Researcher: The target is an outer membrane protein and related peptidoglycan-associated (lipo)protein from Pseudomonadota, possibly a single domain: MITVHFSADALFGFDQATLRPEAIRELDDFLNQIRNTQFERIRVVGHTDRLGSEAYNLDLSQRRAQAVSAYLVRGGVPATSVSSTGAGESSPVTAPGDCRGNRATPSLIACLQPDRRVEVEVEARRLAAP

The starting binder is a nanobody: EVQLVESGGGLVQAGGSLGLSCSASGLAVSDYSMGWYRQAPGKQREFVARIFRGSMRAYADTVKGRFTISRDNAKNTVYLQMNSLKPEDTAVYYCSSQYGNSPRYWGQGTLVTVSS

Predicted complex (target, then binder):
Amino acid sequence: MITVHFSADALFGFDQATLRPEAIRELDDFLNQIRNTQFERIRVVGHTDRLGSEAYNLDLSQRRAQAVSAYLVRGGVPATSVSSTGAGESSPVTAPGDCRGNRATPSLIACLQPDRRVEVEVEARRLAAP
Amino acid sequence: EVQLVESGGGLVQAGGSLGLSCSASGLAVSDYSMGWYRQAPGKQREFVARIFRGSMRAYADTVKGRFTISRDNAKNTVYLQMNSLKPEDTAVYYCSSQYGNSPRYWGQGTLVTVSS
Repeated sequence: MITVHFSADALFGFDQATLRPEAIRELDDFLNQIRNTQFERIRVVGHTDRLGSEAYNLDLSQRRAQAVSAYLVRGGVPATSVSSTGAGESSPVTAPGDCRGNRATPSLIACLQPDRRVEVEVEARRLAAP
Repeated sequence: EVQLVESGGGLVQAGGSLGLSCSASGLAVSDYSMGWYRQAPGKQREFVARIFRGSMRAYADTVKGRFTISRDNAKNTVYLQMNSLKPEDTAVYYCSSQYGNSPRYWGQGTLVTVSS
């Protein structure tokens, strides 16, 4: 199993779930990497930073995961092999003490960038990436 | 003329952290998929992490959440930050650049030893 990270900032505009034109290159690169793979499941999980309400972030992350999964299906991934879910802010990659404060200052927003991501988990017998 | 030079390996206690660097010449790390692989004694080389041209990063399941790949385009260098190290992470770590769908260029490797 391999987990692939995408920056949400690279895929979407601020607070949006519509894929940016630049996201197409990133997602096409992913599709090229799995084209020769006999995968069993692809799980798309959206993540946010902790800024904003939990309910808002859960909804945003779900819609972002859905947008990515829809693009993969249009690119040839069988719909029955792909799922999408939003995790909101519940699974940060930044440590609790790394990005302190609750005000959305430019420095805090930049510090929390690694948490703003889409993870794509690929479960396969053989992956083209290695 | 492409050269990849790894550094930062050493001896570290289990639970510790270590940062590896891969300096590249003859190519721009921003233009290629760059990767880290490792080989433990008596085992085949295995995939660890890869950084693509954009924001896409890939990790083997065995290192997910513990290792982070990054790059600095100005220094033409790729990094592997390794946290929460385990004895099974002991290996020679290799930097590579991908041409097409396969690693094409390899560094000489840097040894990481994790002791309990």

Where do they meet, numbering each chain sequentially rather than by an antibody scheme?

Modeller: The binder's CDR2 and adjoining framework run along the target's first strand, with backbone hydrogen bonds from binder R57, Y59 and D61 to target H5, T3 and M1. Binder M56 sits between that strand and a helix carrying target E26, D29, F30 and Q33. All structures and binding outcomes here are computational estimates, not measurements.

Researcher: Is the variant with R53S, A58M and Y59F worse at binding than the starting design?

Modeller: No, it is predicted to be better, and becomes the current lead. Binder A58 only grazes the target, whereas M58 packs against target I2, V4 and Q33, plausibly filling a largely hydrophobic gap. R53S gives up a salt bridge to target D29 but removes a positive charge near target R25. Binder F59 keeps the backbone bond to target T3 while losing packing on H5, and binder F47 slips off target I2. No single mutation can take the credit.

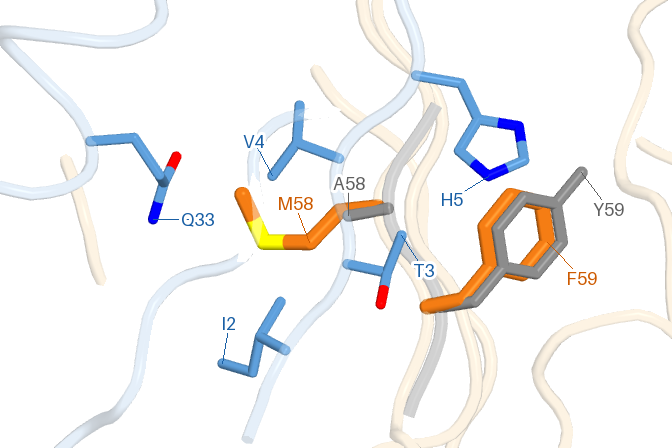
A58M and Y59F beside target I2, T3, V4, H5 and Q33, with old side chains gray, new ones orange and target residues blue. Each close-up shows one of several predicted models, with close polar atoms joined by dashes; the text counts only contacts that most of the models share.

Researcher: Give a verdict on R50V: tighter, looser or the same binding?

Modeller: Much looser by prediction, with no reliable docking, so the lead stands. In the lead, binder R50 merely brushes target Q33, which doesn't explain such a loss. The arginine may support the binder's own CDR2 conformation.

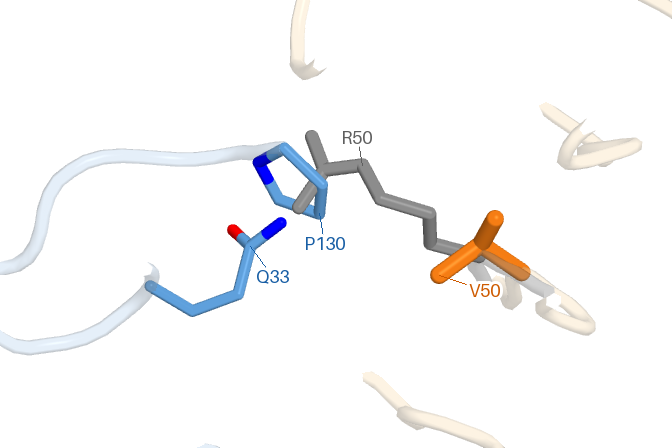
R50V with target Q33 and P130.

Researcher: Would you expect V29I with F52W to help the binder engage the target?

Modeller: Yes, the pair is predicted to help, and both carry forward. Binder position 29, in CDR1, has no lasting target contact either way. Binder W52 lies against target Q33, as F52 does. Its broader ring may cover the helix better, though the mutations aren't separated.

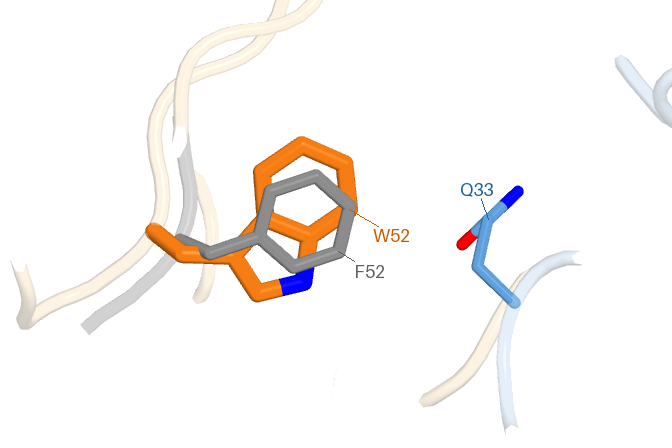
F52W beside target Q33.

Researcher: Before I order S55D, F59I and P103I together, do they hurt binding?

Modeller: Yes, predicted binding suffers badly, and the complex becomes uncertain. Binder S55 hydrogen-bonds to target E26 and the backbone of target S7, so aspartate would put a negative charge beside a glutamate. That is a plausible cause, but F59I also changes a strand-pairing residue. Binder P103, in CDR3, has no regular target contact.

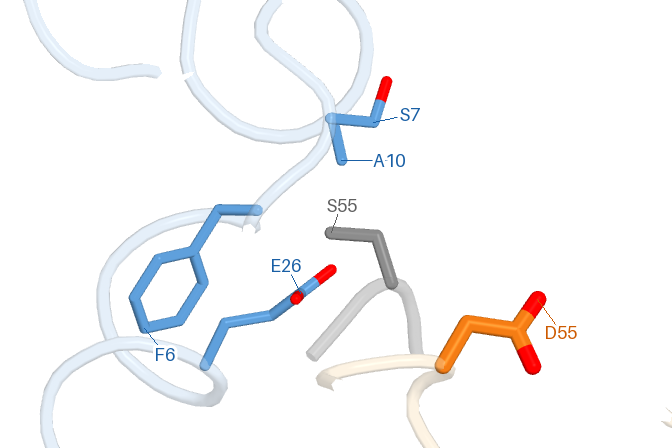
S55D laid onto the earlier design's pose, near target F6, S7, A10 and E26.

Researcher: Is the F59W, N101Y, S102T variant worse than the current lead?

Modeller: Yes, it is predicted to be worse, despite added contacts. Binder W59 keeps the backbone bond to target T3 and packs on H5. Binder Y101 rests against target N32, Q33 and N36, where asparagine makes only glancing contact, and binder Q98 gains a hydrogen bond to target Q33. Binder position 102 stays out of contact. These contacts don't account for the decline.

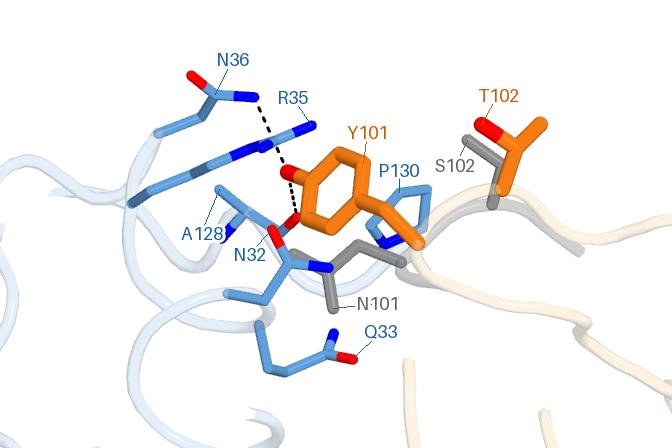
N101Y and S102T near target N32, Q33, R35, N36, A128 and P130, with the old binder laid onto the new pose.

Researcher: What's the verdict on R50K, N101S and S102M?

Modeller: Far looser, as modelled. Binder K50 skims target Q33 just as arginine does, S101 loses the faint contacts with target N32, Q33 and P130, and M102 finds no partner. Keeping the charge at position 50 may not be enough, though the CDR3 mutations could be responsible.

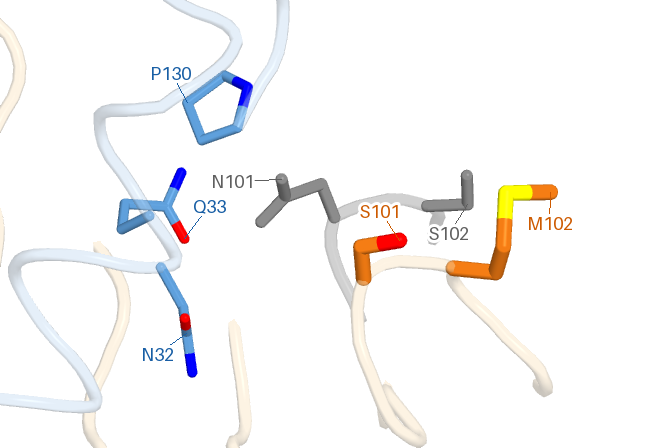
N101S and S102M near target N32, Q33 and P130.

Researcher: Should R50S with S55V help engagement?

Modeller: No, it is expected to hinder it severely, leaving no convincing complex. Valine lacks the hydroxyl that suits binder S55 to the polar spot between target S7 and E26. Binder R50 is replaced too, so either mutation could be at fault.

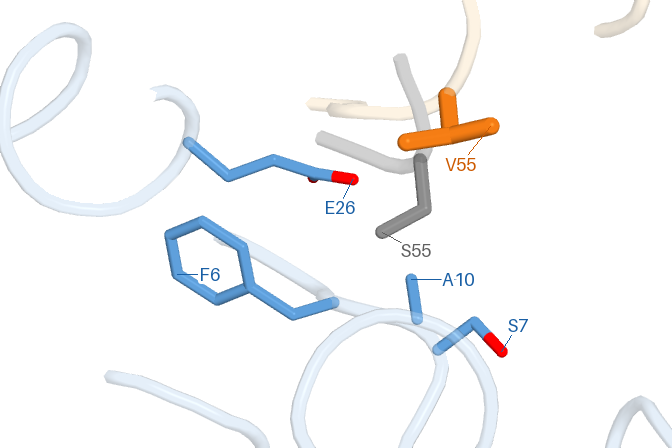
S55V laid onto the earlier design's pose, near target F6, S7, A10 and E26.

Researcher: If I order G54T with F59Y, does binding suffer?

Modeller: Yes, heavily in the prediction, and the binder has no clear placement. F59Y restores the starting tyrosine, which pairs with target T3 in that design, so suspicion leans toward G54T. Binder G54 only just reaches target E26, but glycine may permit a turn that threonine strains.

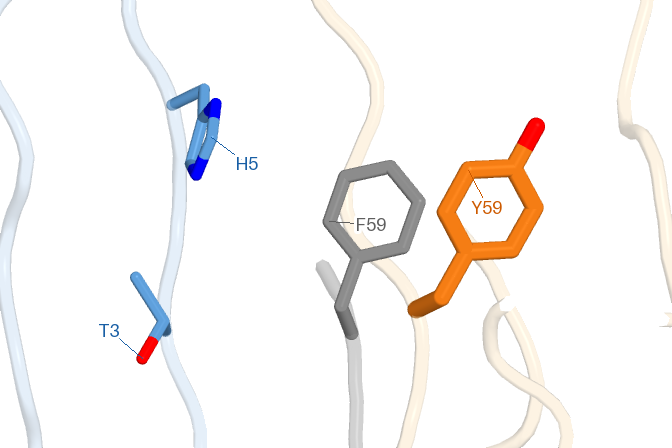
F59Y beside target T3 and H5.

Researcher: Is the W52S, R57I, P103A variant a poorer binder?

Modeller: Yes, it is computed to be far poorer, without a dependable pose. W52S removes the ring lying on target Q33. Binder R57 bonds to target H5 through its backbone, which isoleucine could also do in principle, and binder P103 sits clear of the target. The individual effects are unresolved.

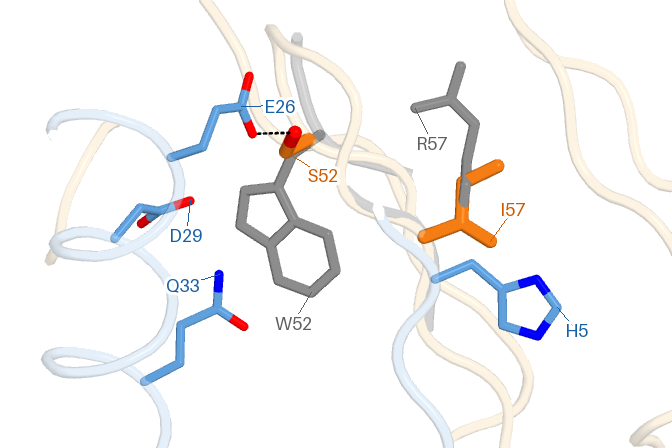
R57I and W52S with target H5, E26, D29 and Q33.

Researcher: And S55L alone: tighter, looser or the same?

Modeller: Predicted to be much looser, with no settled binding mode. This isolates binder position 55. Leucine is bulkier than serine and has no side-chain hydrogen bonds to offer, so it probably crowds target S7 and E26 while leaving their polar groups unsatisfied.

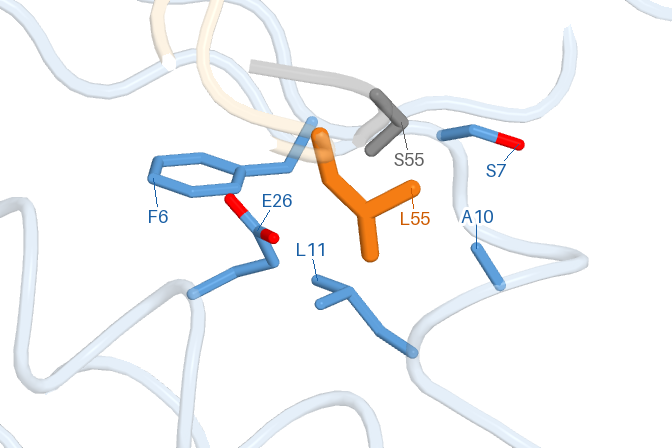
S55L among target F6, S7, A10, L11 and E26.

Researcher: Would you expect R57M, F59W and N101V to help?

Modeller: No, they should hinder binding greatly, and the predicted docking is unreliable. Binder positions 57 and 59 pair with target H5 and T3, while N101 hardly reaches the helix. W59 still pairs in the earlier step containing it, which points tentatively to R57M, N101V or the combination.

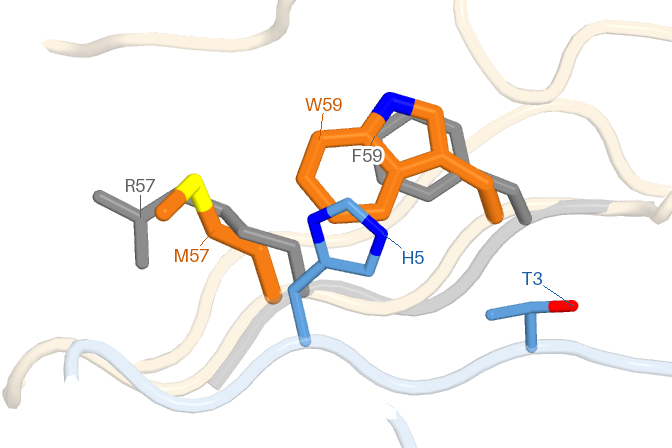
F59W and R57M beside target T3 and H5.

Researcher: Before F59G with P103Y goes on the order sheet, does it hurt?

Modeller: Yes, the predicted loss is large, and no trustworthy complex emerges. Glycine at binder position 59 may make the strand too flexible to pair with target T3. P103Y puts a bulky ring at a noncontacting binder position, and its share is unknown.

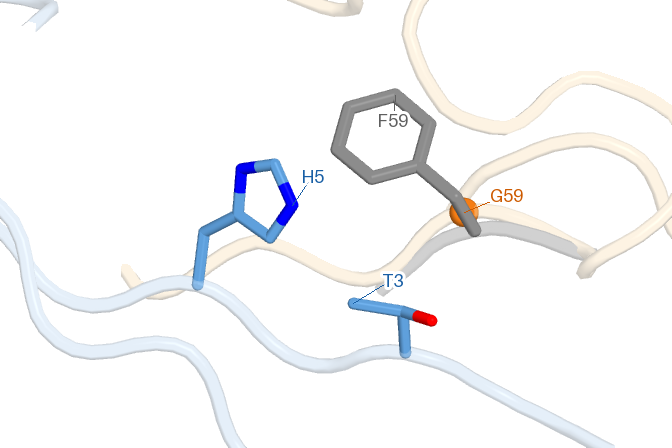
F59G laid onto the earlier design's pose, beside target T3 and H5.

Researcher: Does the G54L, S55A, N101P variant bind worse?

Modeller: Yes, far worse by prediction, with its position on the target undetermined. Binder A55 is small but lacks serine's hydroxyl for bonding near target S7 and E26. G54L replaces the neighbouring glycine, and N101P constrains the CDR3 backbone. Any of these could contribute.

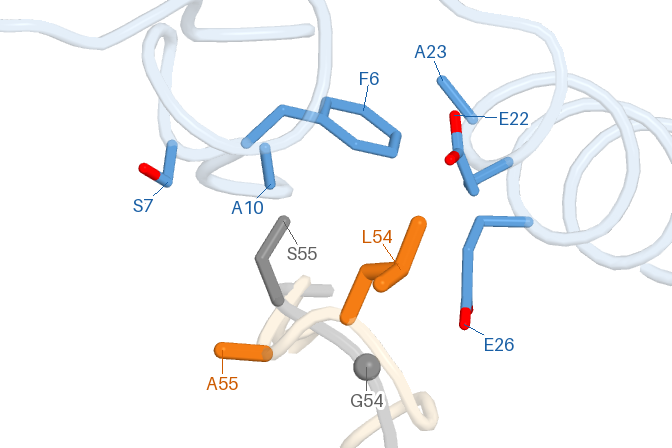
S55A and G54L near target F6, S7, A10, E22, A23 and E26.

Researcher: Give a verdict on W52S by itself.

Modeller: Much looser, computationally. Binder S52 only grazes target D29, packing on target Q33 disappears, and binder M58 loses its hold on target I2. The large ring seems both to cover the helix and to help seat its neighbour.

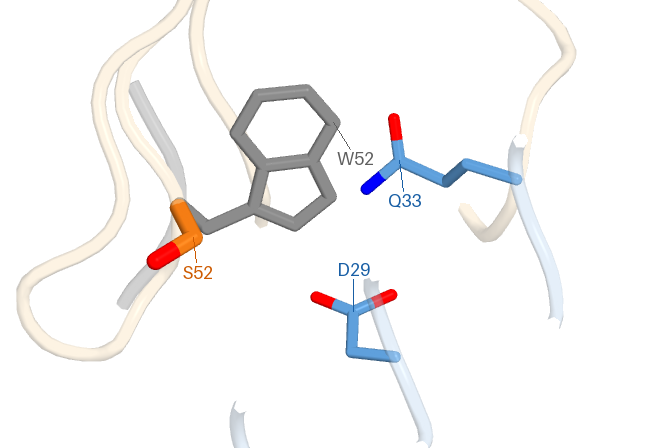
W52S beside target D29 and Q33.

Researcher: Would G54I with M58F improve engagement?

Modeller: No, it is predicted to hinder it sharply, and the docking becomes doubtful. A rigid phenyl ring may not fit where flexible binder M58 meets target I2, V4 and Q33. Alternatively, branched isoleucine may distort the turn at binder position 54.

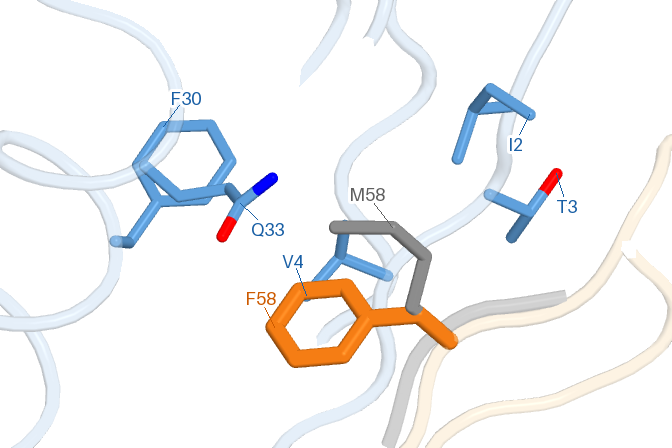
M58F laid onto the earlier design's pose, among target I2, T3, V4, F30 and Q33.

Researcher: Before I order P103R, does it hurt binding?

Modeller: No, it is predicted to help, and becomes the current lead. Neither proline nor arginine at binder position 103 holds a contact with the target, but binder R104 gains a hydrogen bond to the backbone of target P130. The effect looks indirect, perhaps through a repositioned CDR3.

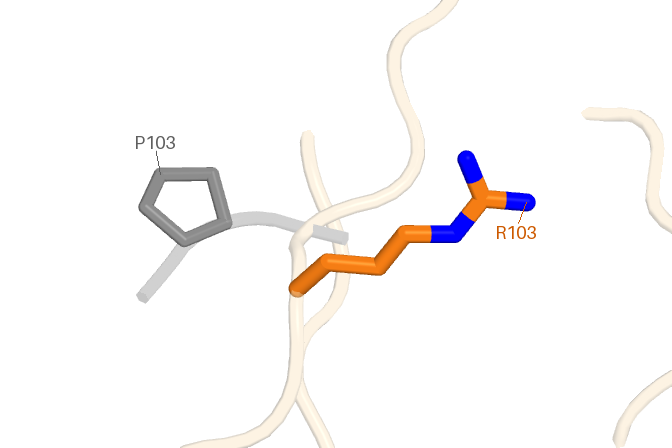
P103R with the old binder laid onto the new pose, and no target residue close enough to be drawn.

Researcher: Which design comes out best overall?

Modeller: The one carrying V29I, F52W, R53S, A58M, Y59F and P103R: EVQLVESGGGLVQAGGSLGLSCSASGLAISDYSMGWYRQAPGKQREFVARIWSGSMRMFADTVKGRFTISRDNAKNTVYLQMNSLKPEDTAVYYCSSQYGNSRRYWGQGTLVTVSS

It is predicted to bind far better than the start, with moderate confidence in its interface.

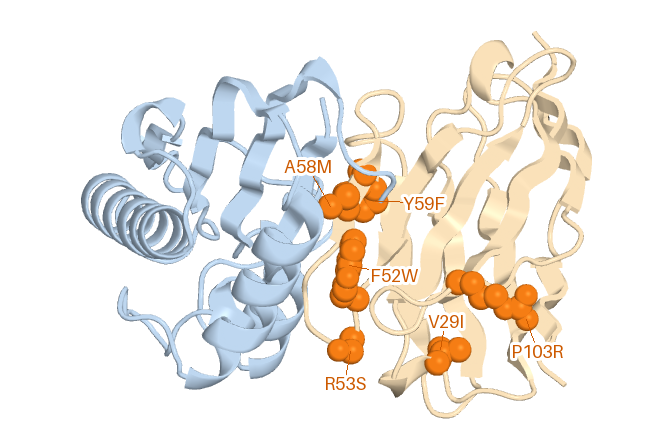
The whole final complex, target pale blue and binder pale orange, with side chains that differ from the start as orange spheres.

Researcher: So what does this target want from a binder?

Modeller: The predictions favor backbone pairing of binder R57, F59 and D61 with target H5, T3 and M1, flanked by salt bridges from binder K64 to target E119 and E121. Between strand and helix they favor flexible hydrophobic side chains: binder M56 against target V4, F6, D29 and F30, and M58 against target I2, V4 and Q33. Binder position 52 wants a large aromatic over target D29 and Q33, and position 55 a small hydrogen-bonding serine. Binder F47 packs on target I2 and P130, while binder Y37 and R104 bond to the backbone of that proline.

The clearest mutations to avoid are R50V, W52S and S55L, each predicted to be very costly alone. Keeping binder G54 and R57 is prudent, though they change only alongside other mutations. Extra contacts from bulky rings don't guarantee better predicted binding.